Antibody Fv variants against a Micromonospora DUF4333 protein

The target is a DUF4333 domain-containing protein from Micromonospora, and the binder is an antibody Fv.

Target sequence: MRASRVILAVSMAFVLAGCGGGHEGNWSNEQLQKDGAAAVKSDLGKDVTLQCEGGLTNRQGSSIRCKGSDGLAYIIDVKSEGELRASGGTQPF

Starting Fv: VH: QVQLVQSGAEVKKPGASVKVSCKASGYTFTDYNMHWVRQAPGQGLEWMGRIFPKNGNTKYAPRLQDRVTMTRDTSTSTVYMELSSLRSEDTAVYYCARLDQTYDIFDYWGQGTTVTVSS VL: DVVMTQSPLSLPVTLGQPASISCKSSQSLQAGFGRNFLNWFQQRPGQSPRRLIYEASKRDSGVPDRFSGSGSGTDFTLKISRVEAEDVGVYYCMQNFEVSFTFGQGTRLEIK

A model of the two together, with the target as the first chain:
């Protein structure tokens, strides 16, 4: 009934619940491919896996070009510390 | 030639729902995200959400998430936006717009659908 | 959400004179390869919005060259070098850096 307000208050009391926050540190190749694919789904609505040639430095403006399982090129950017965004998916890799 | 043609104007009472359609032609419907943007009278533009027609994946603006549903029918190349629990502040012109993913911009807009919510 | 702030909100201009509209974002819109995910739209009275500028400075096809965009990061500007009667309308900036796209409040350009 008032669960949403109580949940919010309880969440604020448990700052430790911030473990659902952004990624810490740089992305390894495996982490980037997983989190990058999630960004593609979130930003572009596409269900693909990614093949990226390396990891990604956790600094805003860092980016990498990855190949999707659909054969298309995607660009994965660090939009803010710990958070990715995706674009592309229109041109062959 | 790309066209986005929307359904006609609607008059609704508070608490009702409205479903607006947007029929696409002139391109491969399933290749492009379709977005919905609304504009209240005398106000600016508000992004509502988007759908990727190939798989139906959606993302909604957080403040509308509880009330908006977007669907598509690939056999008719049509997207739908349904807004429930209507309030007077939902009175607006509702636009569908295609995203050109090569440049990440809205390149074609529907003509708009006026939804009026009045008691 | 990224907050987009336009100024001025009302812009009366004499025909043939320049106009300038500012747009500021609450966070950087710059991504890799020097791209800025900032767009400008024009909405003439009674019409759907029309795109003008994408990636902060790239003019869309068919847009007159009197329209130009500039800026990067958080500060962006749309300029009209010589305002014509057909330029009357509302101008919006929009960020597409993250999917919850957000618009500025709009700038109403009028001929005085």
């Amino acid at each position: 009934m008032r669960a949403s307000r109580v949940i919010l208050a309880v969440s604020m009391a448990f700052v430790l619940a911030g473990c659902g926050g952004g990624h810490e540190g740089n992305w390894s190749n495996e982490q980037l491919q997983k989190d990058g694919a999630a960004a593609v789904k979130s930003d572009l609505g596409k269900d693909v896996t990614l093949q990226c040639e390396g990891g990604l430095t956790n600094r805003q403006g860092s980016s990498i070009r990855c190949k999707g399982s659909d054969g298309l090129a995607y660009i994965i950017d660090v939009k803010s510390e710990g958070e990715l965004r995706a674009s592309g998916g229109t041109q062959p890799f | 030639q790309v066209q986005l043609v929307q359904s006609g104007a609607e008059v609704k009472k508070p608490g009702a729902s409205v479903k607006v359609s947007c029929k696409a032609s002139g391109y491969t419907f399933t290749d492009y995200n379709m977005h919905w943007v609304r504009q209240a009278p005398g106000q600016g533009l508000e992004w509502m959400g988007r759908i990727f027609p190939k798989n139906g994946n959606t993302k909604y603006a957080p403040r509308l998430q509880d009330r908006v549903t977007m669907t598509r029918d690939t056999s008719t190349s049509t997207v739908y936006m349904e807004l429930s629990s209507l309030r007077s502040e939902d009175t607006a012109v509702y636009y569908c717009a295609r995203l050109d993913q090569t440049y990440d911009i809205f390149d074609y807009w529907g003509q708009g659908t006026t939804v009026t919510v009045s008691s | 959400d990224v907050v987009m702030t336009q100024s001025p909100l009302s812009l009366p201009v004499t025909l043939g004179q320049p106009a300038s509209i500012s747009c500021k974002s609450s966070q950087s819109l710059q991504a890799g390869f020097g791209r800025n995910f900032l767009n400008w739209f024009q909405q003439r009275p009674g019409q759907s919005p029309r795109r003008l500028i994408y990636e902060a400075s790239k003019r869309d096809s068919g847009v007159p060259d009197r329209f130009s965009g500039s800026g990067s990061g958080t500060d962006f500007t749309l300029k009209i070098s010589r305002v014509e009667a057909e330029d009357v309308g509302v101008y919006y900036c929009m960020q597409n850096f993250e999917v919850s796209f957000t618009f500025g409040q709009g700038t109403r350009l009028e001929i005085k």

The site on the target spans a helical stretch at Lys41 to Leu44, the following loop at Gly45 to Asp47, a strand surface including Ser63, Ile75, Asp77, Lys79 and Arg85, and a loop at Thr90. Numbering is sequential along each chain, with no antibody scheme applied. Each mutant is made from the baseline, the best design so far, and compared with it. None of these antibodies has been made or assayed; structures and binding outcomes alike are computed.

1. Heavy-chain Thr102, which hydrogen-bonds to target Thr90, changes to Ser. Carrying this change, the Fv is predicted to bind far more weakly than the baseline. No reliable pose emerges. Ser keeps the hydroxyl, so the missing methyl group may matter for packing or loop shape.

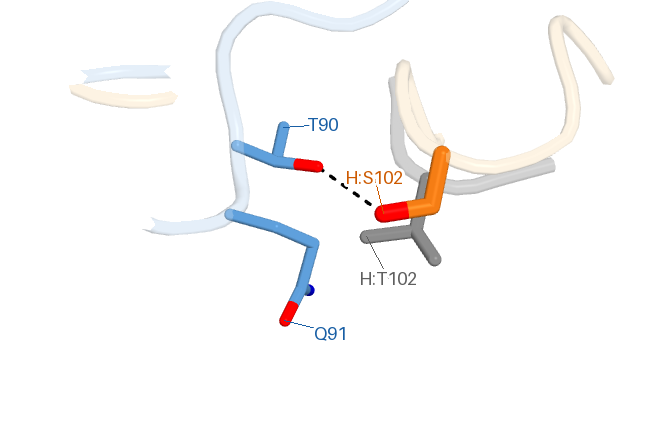
Heavy-chain Thr102 to Ser, with the old side chain gray, the new one orange, and target Thr90 and Gln91 blue. Dashes in these pictures mark polar contacts in a single prediction; only those that persist from model to model count as bonds in the text.

2. Heavy-chain Phe52 to Thr is paired with light-chain Phe37 to Trp. Phe52 lies against target Gly45 and Lys46, and Phe37 against target Arg85. After these changes, predicted affinity is much lower. The complex cannot be modelled with confidence, and either the lost ring or the enlarged one could be responsible.

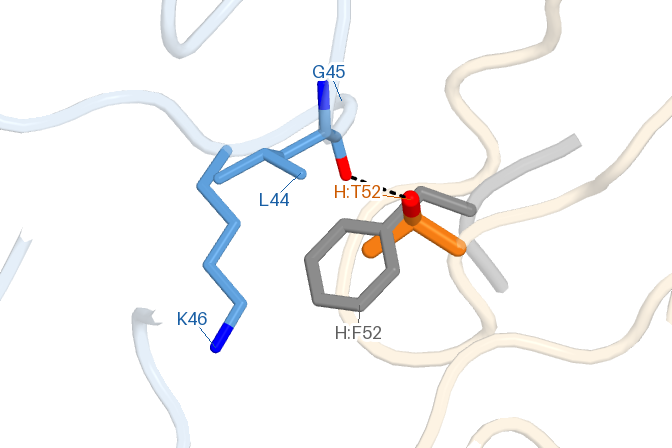
Heavy-chain Phe52 to Thr, with target Leu44, Gly45 and Lys46.

3. The light chain takes Phe97 to Tyr and Val99 to Tyr. Phe97 rests on target Lys79 and Arg85, its backbone hydrogen-bonding to the latter, while Val99 grazes target Asp43. If both are introduced, the computed verdict is improvement, and this mutant becomes the baseline. Tyr97 keeps those contacts and adds hydrogen bonds to target Gln60 and the Lys79 backbone. Tyr99 packs against Asp43 and bonds to its backbone. Rings tipped with hydroxyls seem to suit this polar surface, though neither change is isolated.

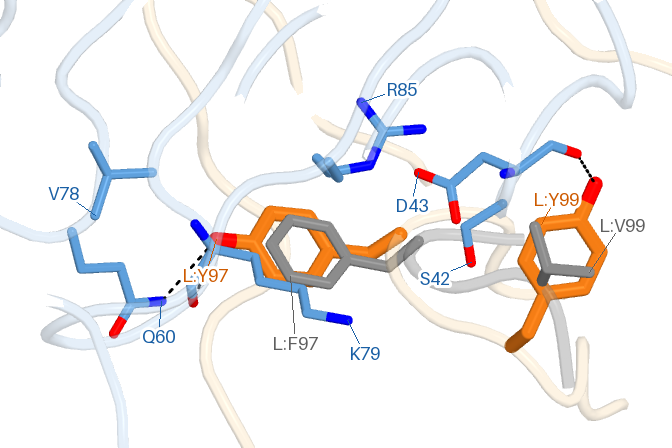
Light-chain Phe97 to Tyr and Val99 to Tyr, with target Asp43, Gln60, Lys79 and Arg85.

4. Light-chain Ser28 to Glu accompanies light-chain Arg35 to Gln. Ser28 brushes target Gln60; Arg35 forms a salt bridge with target Asp77, bonds to Ser63 and lies on Ile75, close to the like-charged Arg85. If tested, this mutant is expected to come out behind the baseline. Glu28 stays peripheral and Gln35 holds no lasting contact. The lost salt bridge is a plausible cause, although Glu28 may contribute.

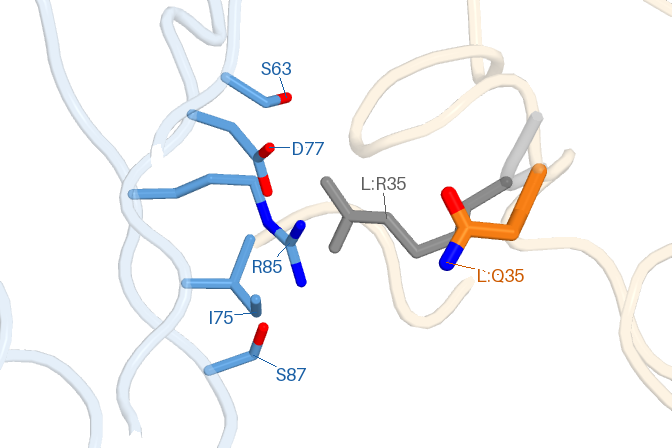
Light-chain Arg35 to Gln, with target Ser63, Ile75, Asp77 and Arg85.

5. Light-chain Phe33 changes to Trp, and light-chain Tyr97 returns to Phe. Phe33 covers target Ser63 and Ile75, while Tyr97 engages target Gln60, Lys79 and Arg85. With both in place, modelled binding is far weaker than for the baseline. The pose is uncertain. Crowding by Trp, loss of the Tyr hydroxyl, or both could explain the drop.

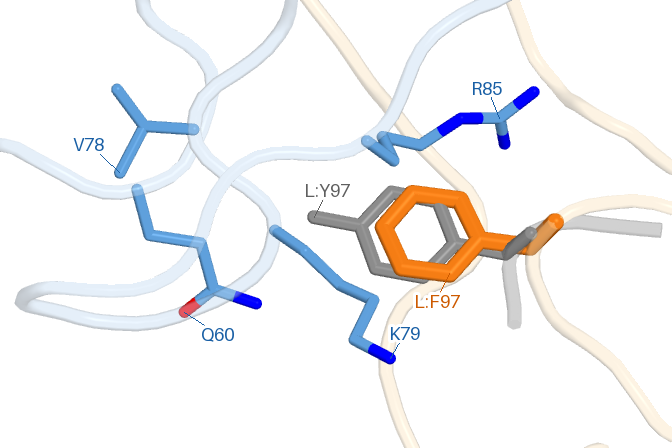
Light-chain Tyr97 to Phe, with target Gln60, Lys79 and Arg85.

6. Light-chain Gly32, whose backbone hydrogen-bonds to target Gly61 and Ser63, changes to Thr. Carrying Thr, the Fv is severely impaired in predicted binding. No dependable pose is found. A branched side chain probably obstructs this close approach or disfavors a backbone shape that Gly allows.

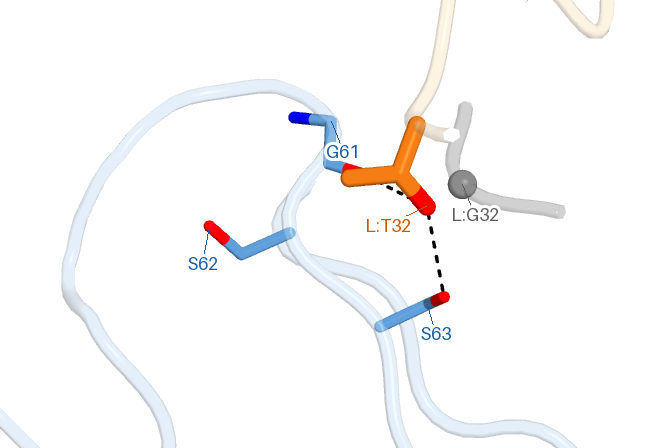
Light-chain Gly32 to Thr, with target Gly61, Ser62 and Ser63.

7. The heavy chain takes Asn57 to Leu and Gln101 to Asn. Asn57 sits against target Gly45, and Gln101 shares a backbone hydrogen bond with target Gly88. After these changes, computed affinity is lower. Leu57 meets target Lys41 as well as Gly45, and Asn101 trades the Gly88 bond for packing against target Thr90. The new packing apparently does not repay the lost polarity or backbone bond.

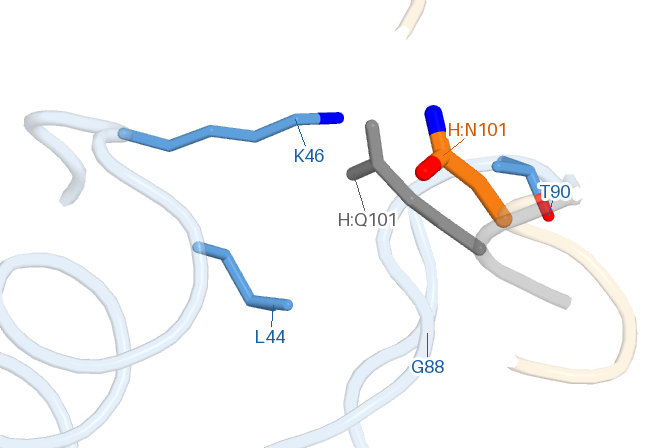
Heavy-chain Gln101 to Asn, with target Leu44, Lys46, Gly88 and Thr90.

8. Heavy-chain Asp100, which has no persistent target contact, changes to Thr. If this is introduced, the predicted verdict is improvement, and Thr100 joins the baseline. It makes no persistent contact either, so contacts do not explain the gain. Removing a charge may affect the shape of the CDR-H3 loop.

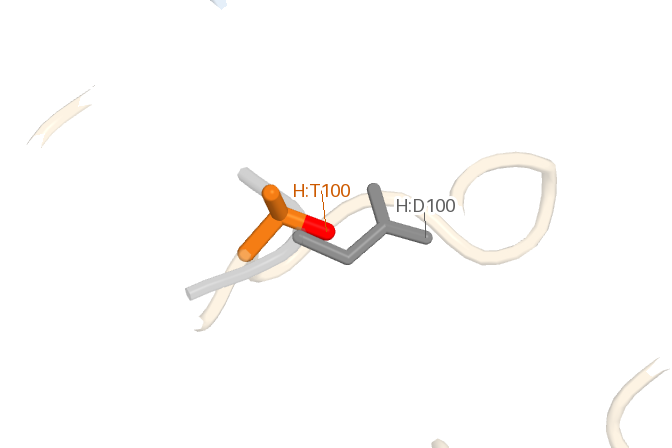
Heavy-chain Asp100 to Thr, with no target residue near enough to draw.

9. Heavy-chain Gln101 to Thr comes with light-chain Phe33 to Ser. Gln101 now skims target Leu44 and Arg85 through Gly88, while Phe33 covers target Ser63 and Ile75. If tested, the pair is expected to fall far behind the baseline. Thr101 only grazes target Ser87, and Ser33 only brushes target Gly61, Ser63 and Asp77. Uncovering hydrophobic Ile75 is a likely cost, but the effects cannot be separated.

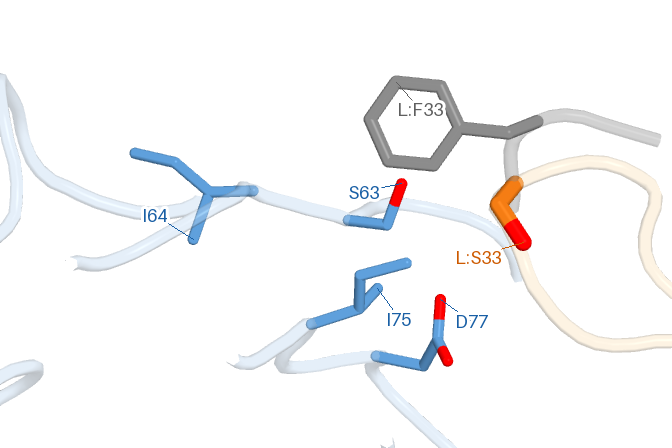
Light-chain Phe33 to Ser, with target Ser63, Ile64, Ile75 and Asp77.

10. Heavy-chain Thr102 to Ser recurs on the current baseline, where Thr102 both bonds to and packs against target Thr90. With Ser in place, predicted binding is weaker. The hydrogen bond survives, but the packing shifts to target Gly88. Heavy-chain Tyr32 also leaves Thr90, while the light-chain Gly32 backbone gains a bond to target Ser63. As in mutant 1, the methyl group may help seat the loop.

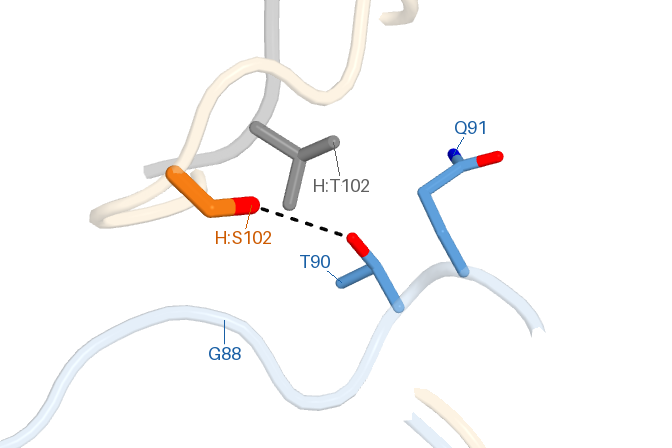
Heavy-chain Thr102 to Ser, with target Gly88, Thr90 and Gln91.

11. Light-chain Tyr97, lying against target Lys79 and Arg85 with a backbone bond to the latter, changes to Ile. Carrying Ile, the Fv is predicted to be greatly impaired relative to the baseline. Its placement on the target is unresolved. A flat ring probably fits along these long, positive side chains better than a branched aliphatic group does.

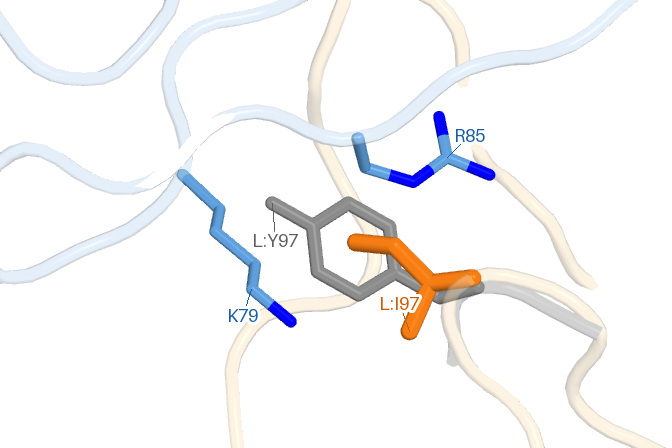
Light-chain Tyr97 to Ile, laid onto the earlier design's pose, with target Lys79 and Arg85.

12. Heavy-chain Asn57, resting on target Gly45, changes to Leu, this time alone. After this change, modelled affinity is much lower. Leu again reaches target Lys41 as well as Gly45, so the contacts do not account for the loss. A small polar amide may simply suit the end of the helix better.

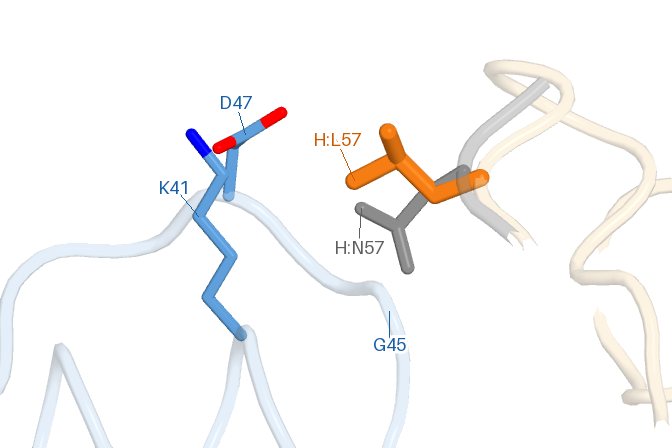
Heavy-chain Asn57 to Leu, with target Lys41, Gly45 and Asp47.

13. Heavy-chain Lys59, which hydrogen-bonds to the side chain and backbone of target Ser42, changes to Leu. If this is introduced, the computed verdict is severe impairment. No trustworthy pose results, probably because the Leu side chain is shorter and cannot donate those bonds.

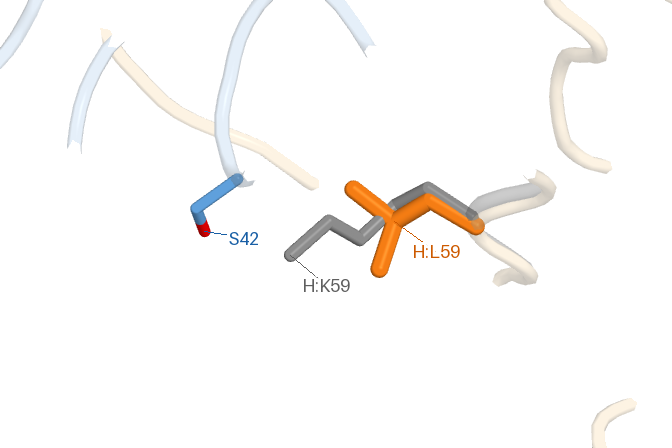
Heavy-chain Lys59 to Leu, laid onto the earlier design's pose, with target Ser42.

14. Heavy-chain Tyr32 to His is combined with light-chain Ser100 to Pro. Tyr32 leans on target Thr90, and Ser100 has no stable target contact. If tested, this mutant is expected to come out ahead, and it becomes the baseline. Neither new residue holds a target contact, and heavy-chain Lys59 loses its bond to the backbone of target Ser42. The contacts leave the gain unexplained; Pro may stiffen CDR-L3, but either change could be responsible.

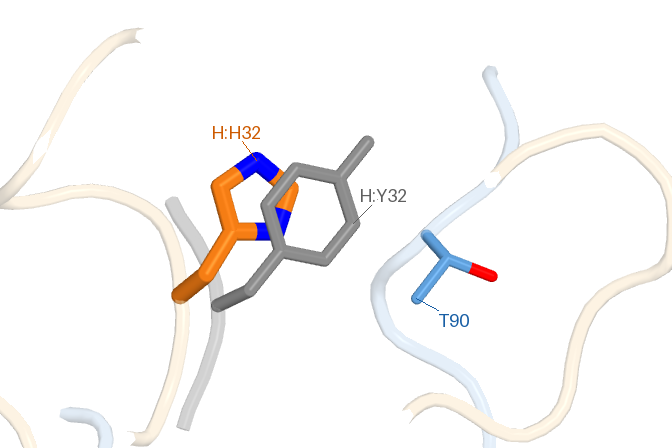
Heavy-chain Tyr32 to His, with target Thr90.

15. The heavy chain takes Asn55 to Lys and Asp104 to Gln. Asn55 hydrogen-bonds to target Asp47 and the Gly45 backbone, while Asp104 has no lasting contact in this baseline. With both in place, predicted binding is far weaker. The model gives no reliable complex. Lys may be too long to reproduce the Asn bonds despite its charge, and Asp104 may matter indirectly.

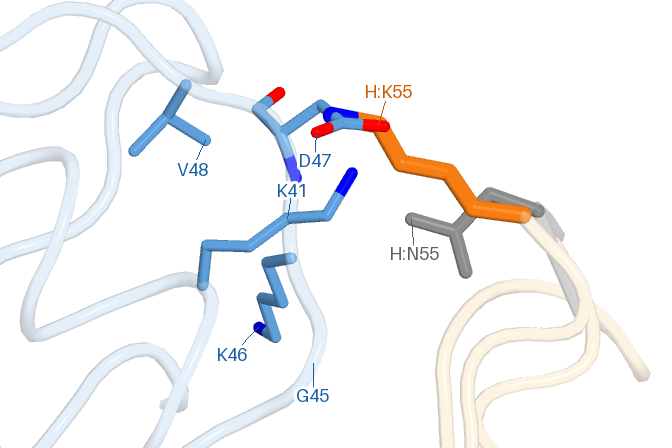
Heavy-chain Asn55 to Lys, laid onto the earlier design's pose, with target Gly45, Lys46 and Asp47.

16. Heavy-chain Arg50 to Ser accompanies heavy-chain Asn57 to His. Arg50 bonds to the backbone of target Ser42, and Asn57 now touches target Lys41 and Gly45. Carrying both changes, the Fv is greatly impaired in computed binding. His57 retains the packing, whereas Ser50 has no consistent contact. Ser is probably too short to reach the helix, though replacing Asn57 may also be costly.

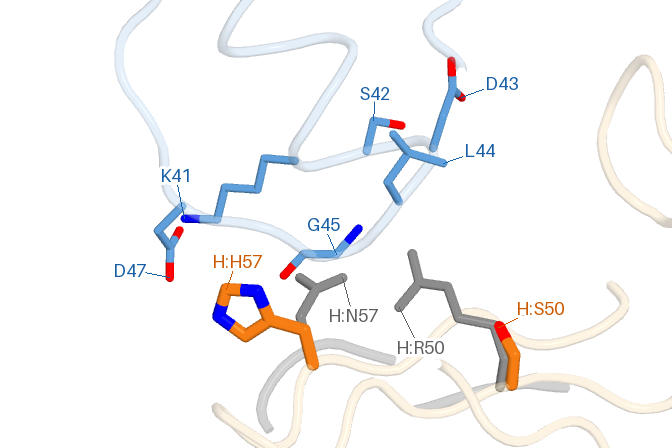
Heavy-chain Arg50 to Ser and Asn57 to His, with target Lys41, Ser42 and Gly45.

17. Heavy-chain Asn33, which hydrogen-bonds to the backbone of target Leu44, changes to Ser. After this change, predicted affinity is much lower. Ser33 scarcely reaches Leu44. Heavy-chain Asn57 gains a bond to the target Gly45 backbone and light-chain Ala31 settles against target Asp77, but these apparently cannot replace the lost bond.

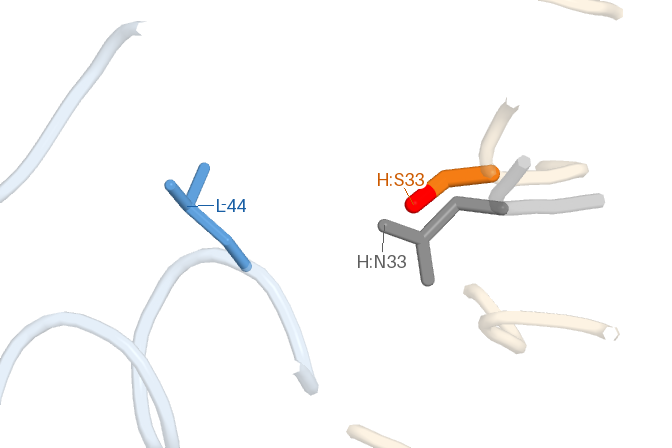
Heavy-chain Asn33 to Ser, with target Leu44.

The best design is mutant 14, predicted to bind far better than the start, with a confidently modelled interface. It carries heavy-chain Tyr32 to His and Asp100 to Thr, and light-chain Phe97 to Tyr, Val99 to Tyr and Ser100 to Pro.

Final Fv: VH: QVQLVQSGAEVKKPGASVKVSCKASGYTFTDHNMHWVRQAPGQGLEWMGRIFPKNGNTKYAPRLQDRVTMTRDTSTSTVYMELSSLRSEDTAVYYCARLTQTYDIFDYWGQGTTVTVSS VL: DVVMTQSPLSLPVTLGQPASISCKSSQSLQAGFGRNFLNWFQQRPGQSPRRLIYEASKRDSGVPDRFSGSGSGTDFTLKISRVEAEDVGVYYCMQNYEYPFTFGQGTRLEIK

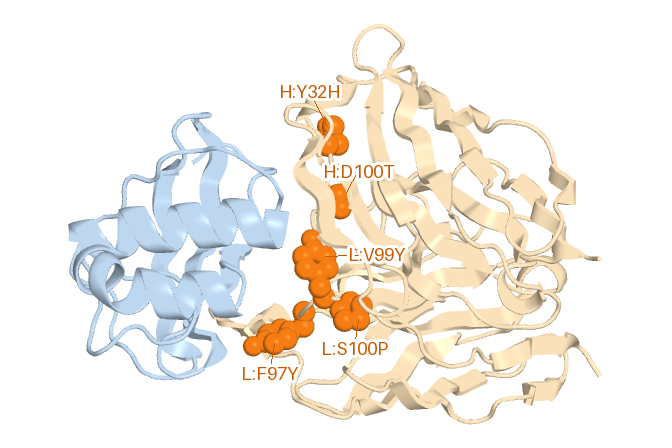
The final complex, with the target pale blue, the binder pale orange, and side chains that differ from the start as orange spheres.

At the target's helix end and following loop, the predictions favor hydrogen-bond donors of matching reach: heavy-chain Asn33 for the Leu44 backbone, Arg50 and Lys59 for Ser42, and Asn55 for Gly45 and Asp47. Heavy-chain Phe52 and Asn57 pack alongside. Single changes support Asn33, Asn57 and Lys59, while the case for the others rests on paired changes.

On the strands, they favor light-chain Gly32 for a close approach, Phe33 over target Ile75, aromatic rings at positions 37 and 97 against target Arg85, and Arg35 opposite target Asp77. Light-chain Glu98 pairs with target Lys79 but is never varied. Light-chain Tyr97 and Tyr99 are favored together, the latter reaching target Asp43. Without lasting contacts in the final model, Thr is still preferred at heavy-chain positions 100 and 102, as is the pairing of heavy-chain His32 with light-chain Pro100.

The predictions argue against shortening the polar contact residues or replacing them with Leu, putting a branched side chain at light-chain position 32, and removing the rings that face target Ile75 and Arg85. Both mutants that enlarge a Phe to Trp also fare poorly, though each carries a second change.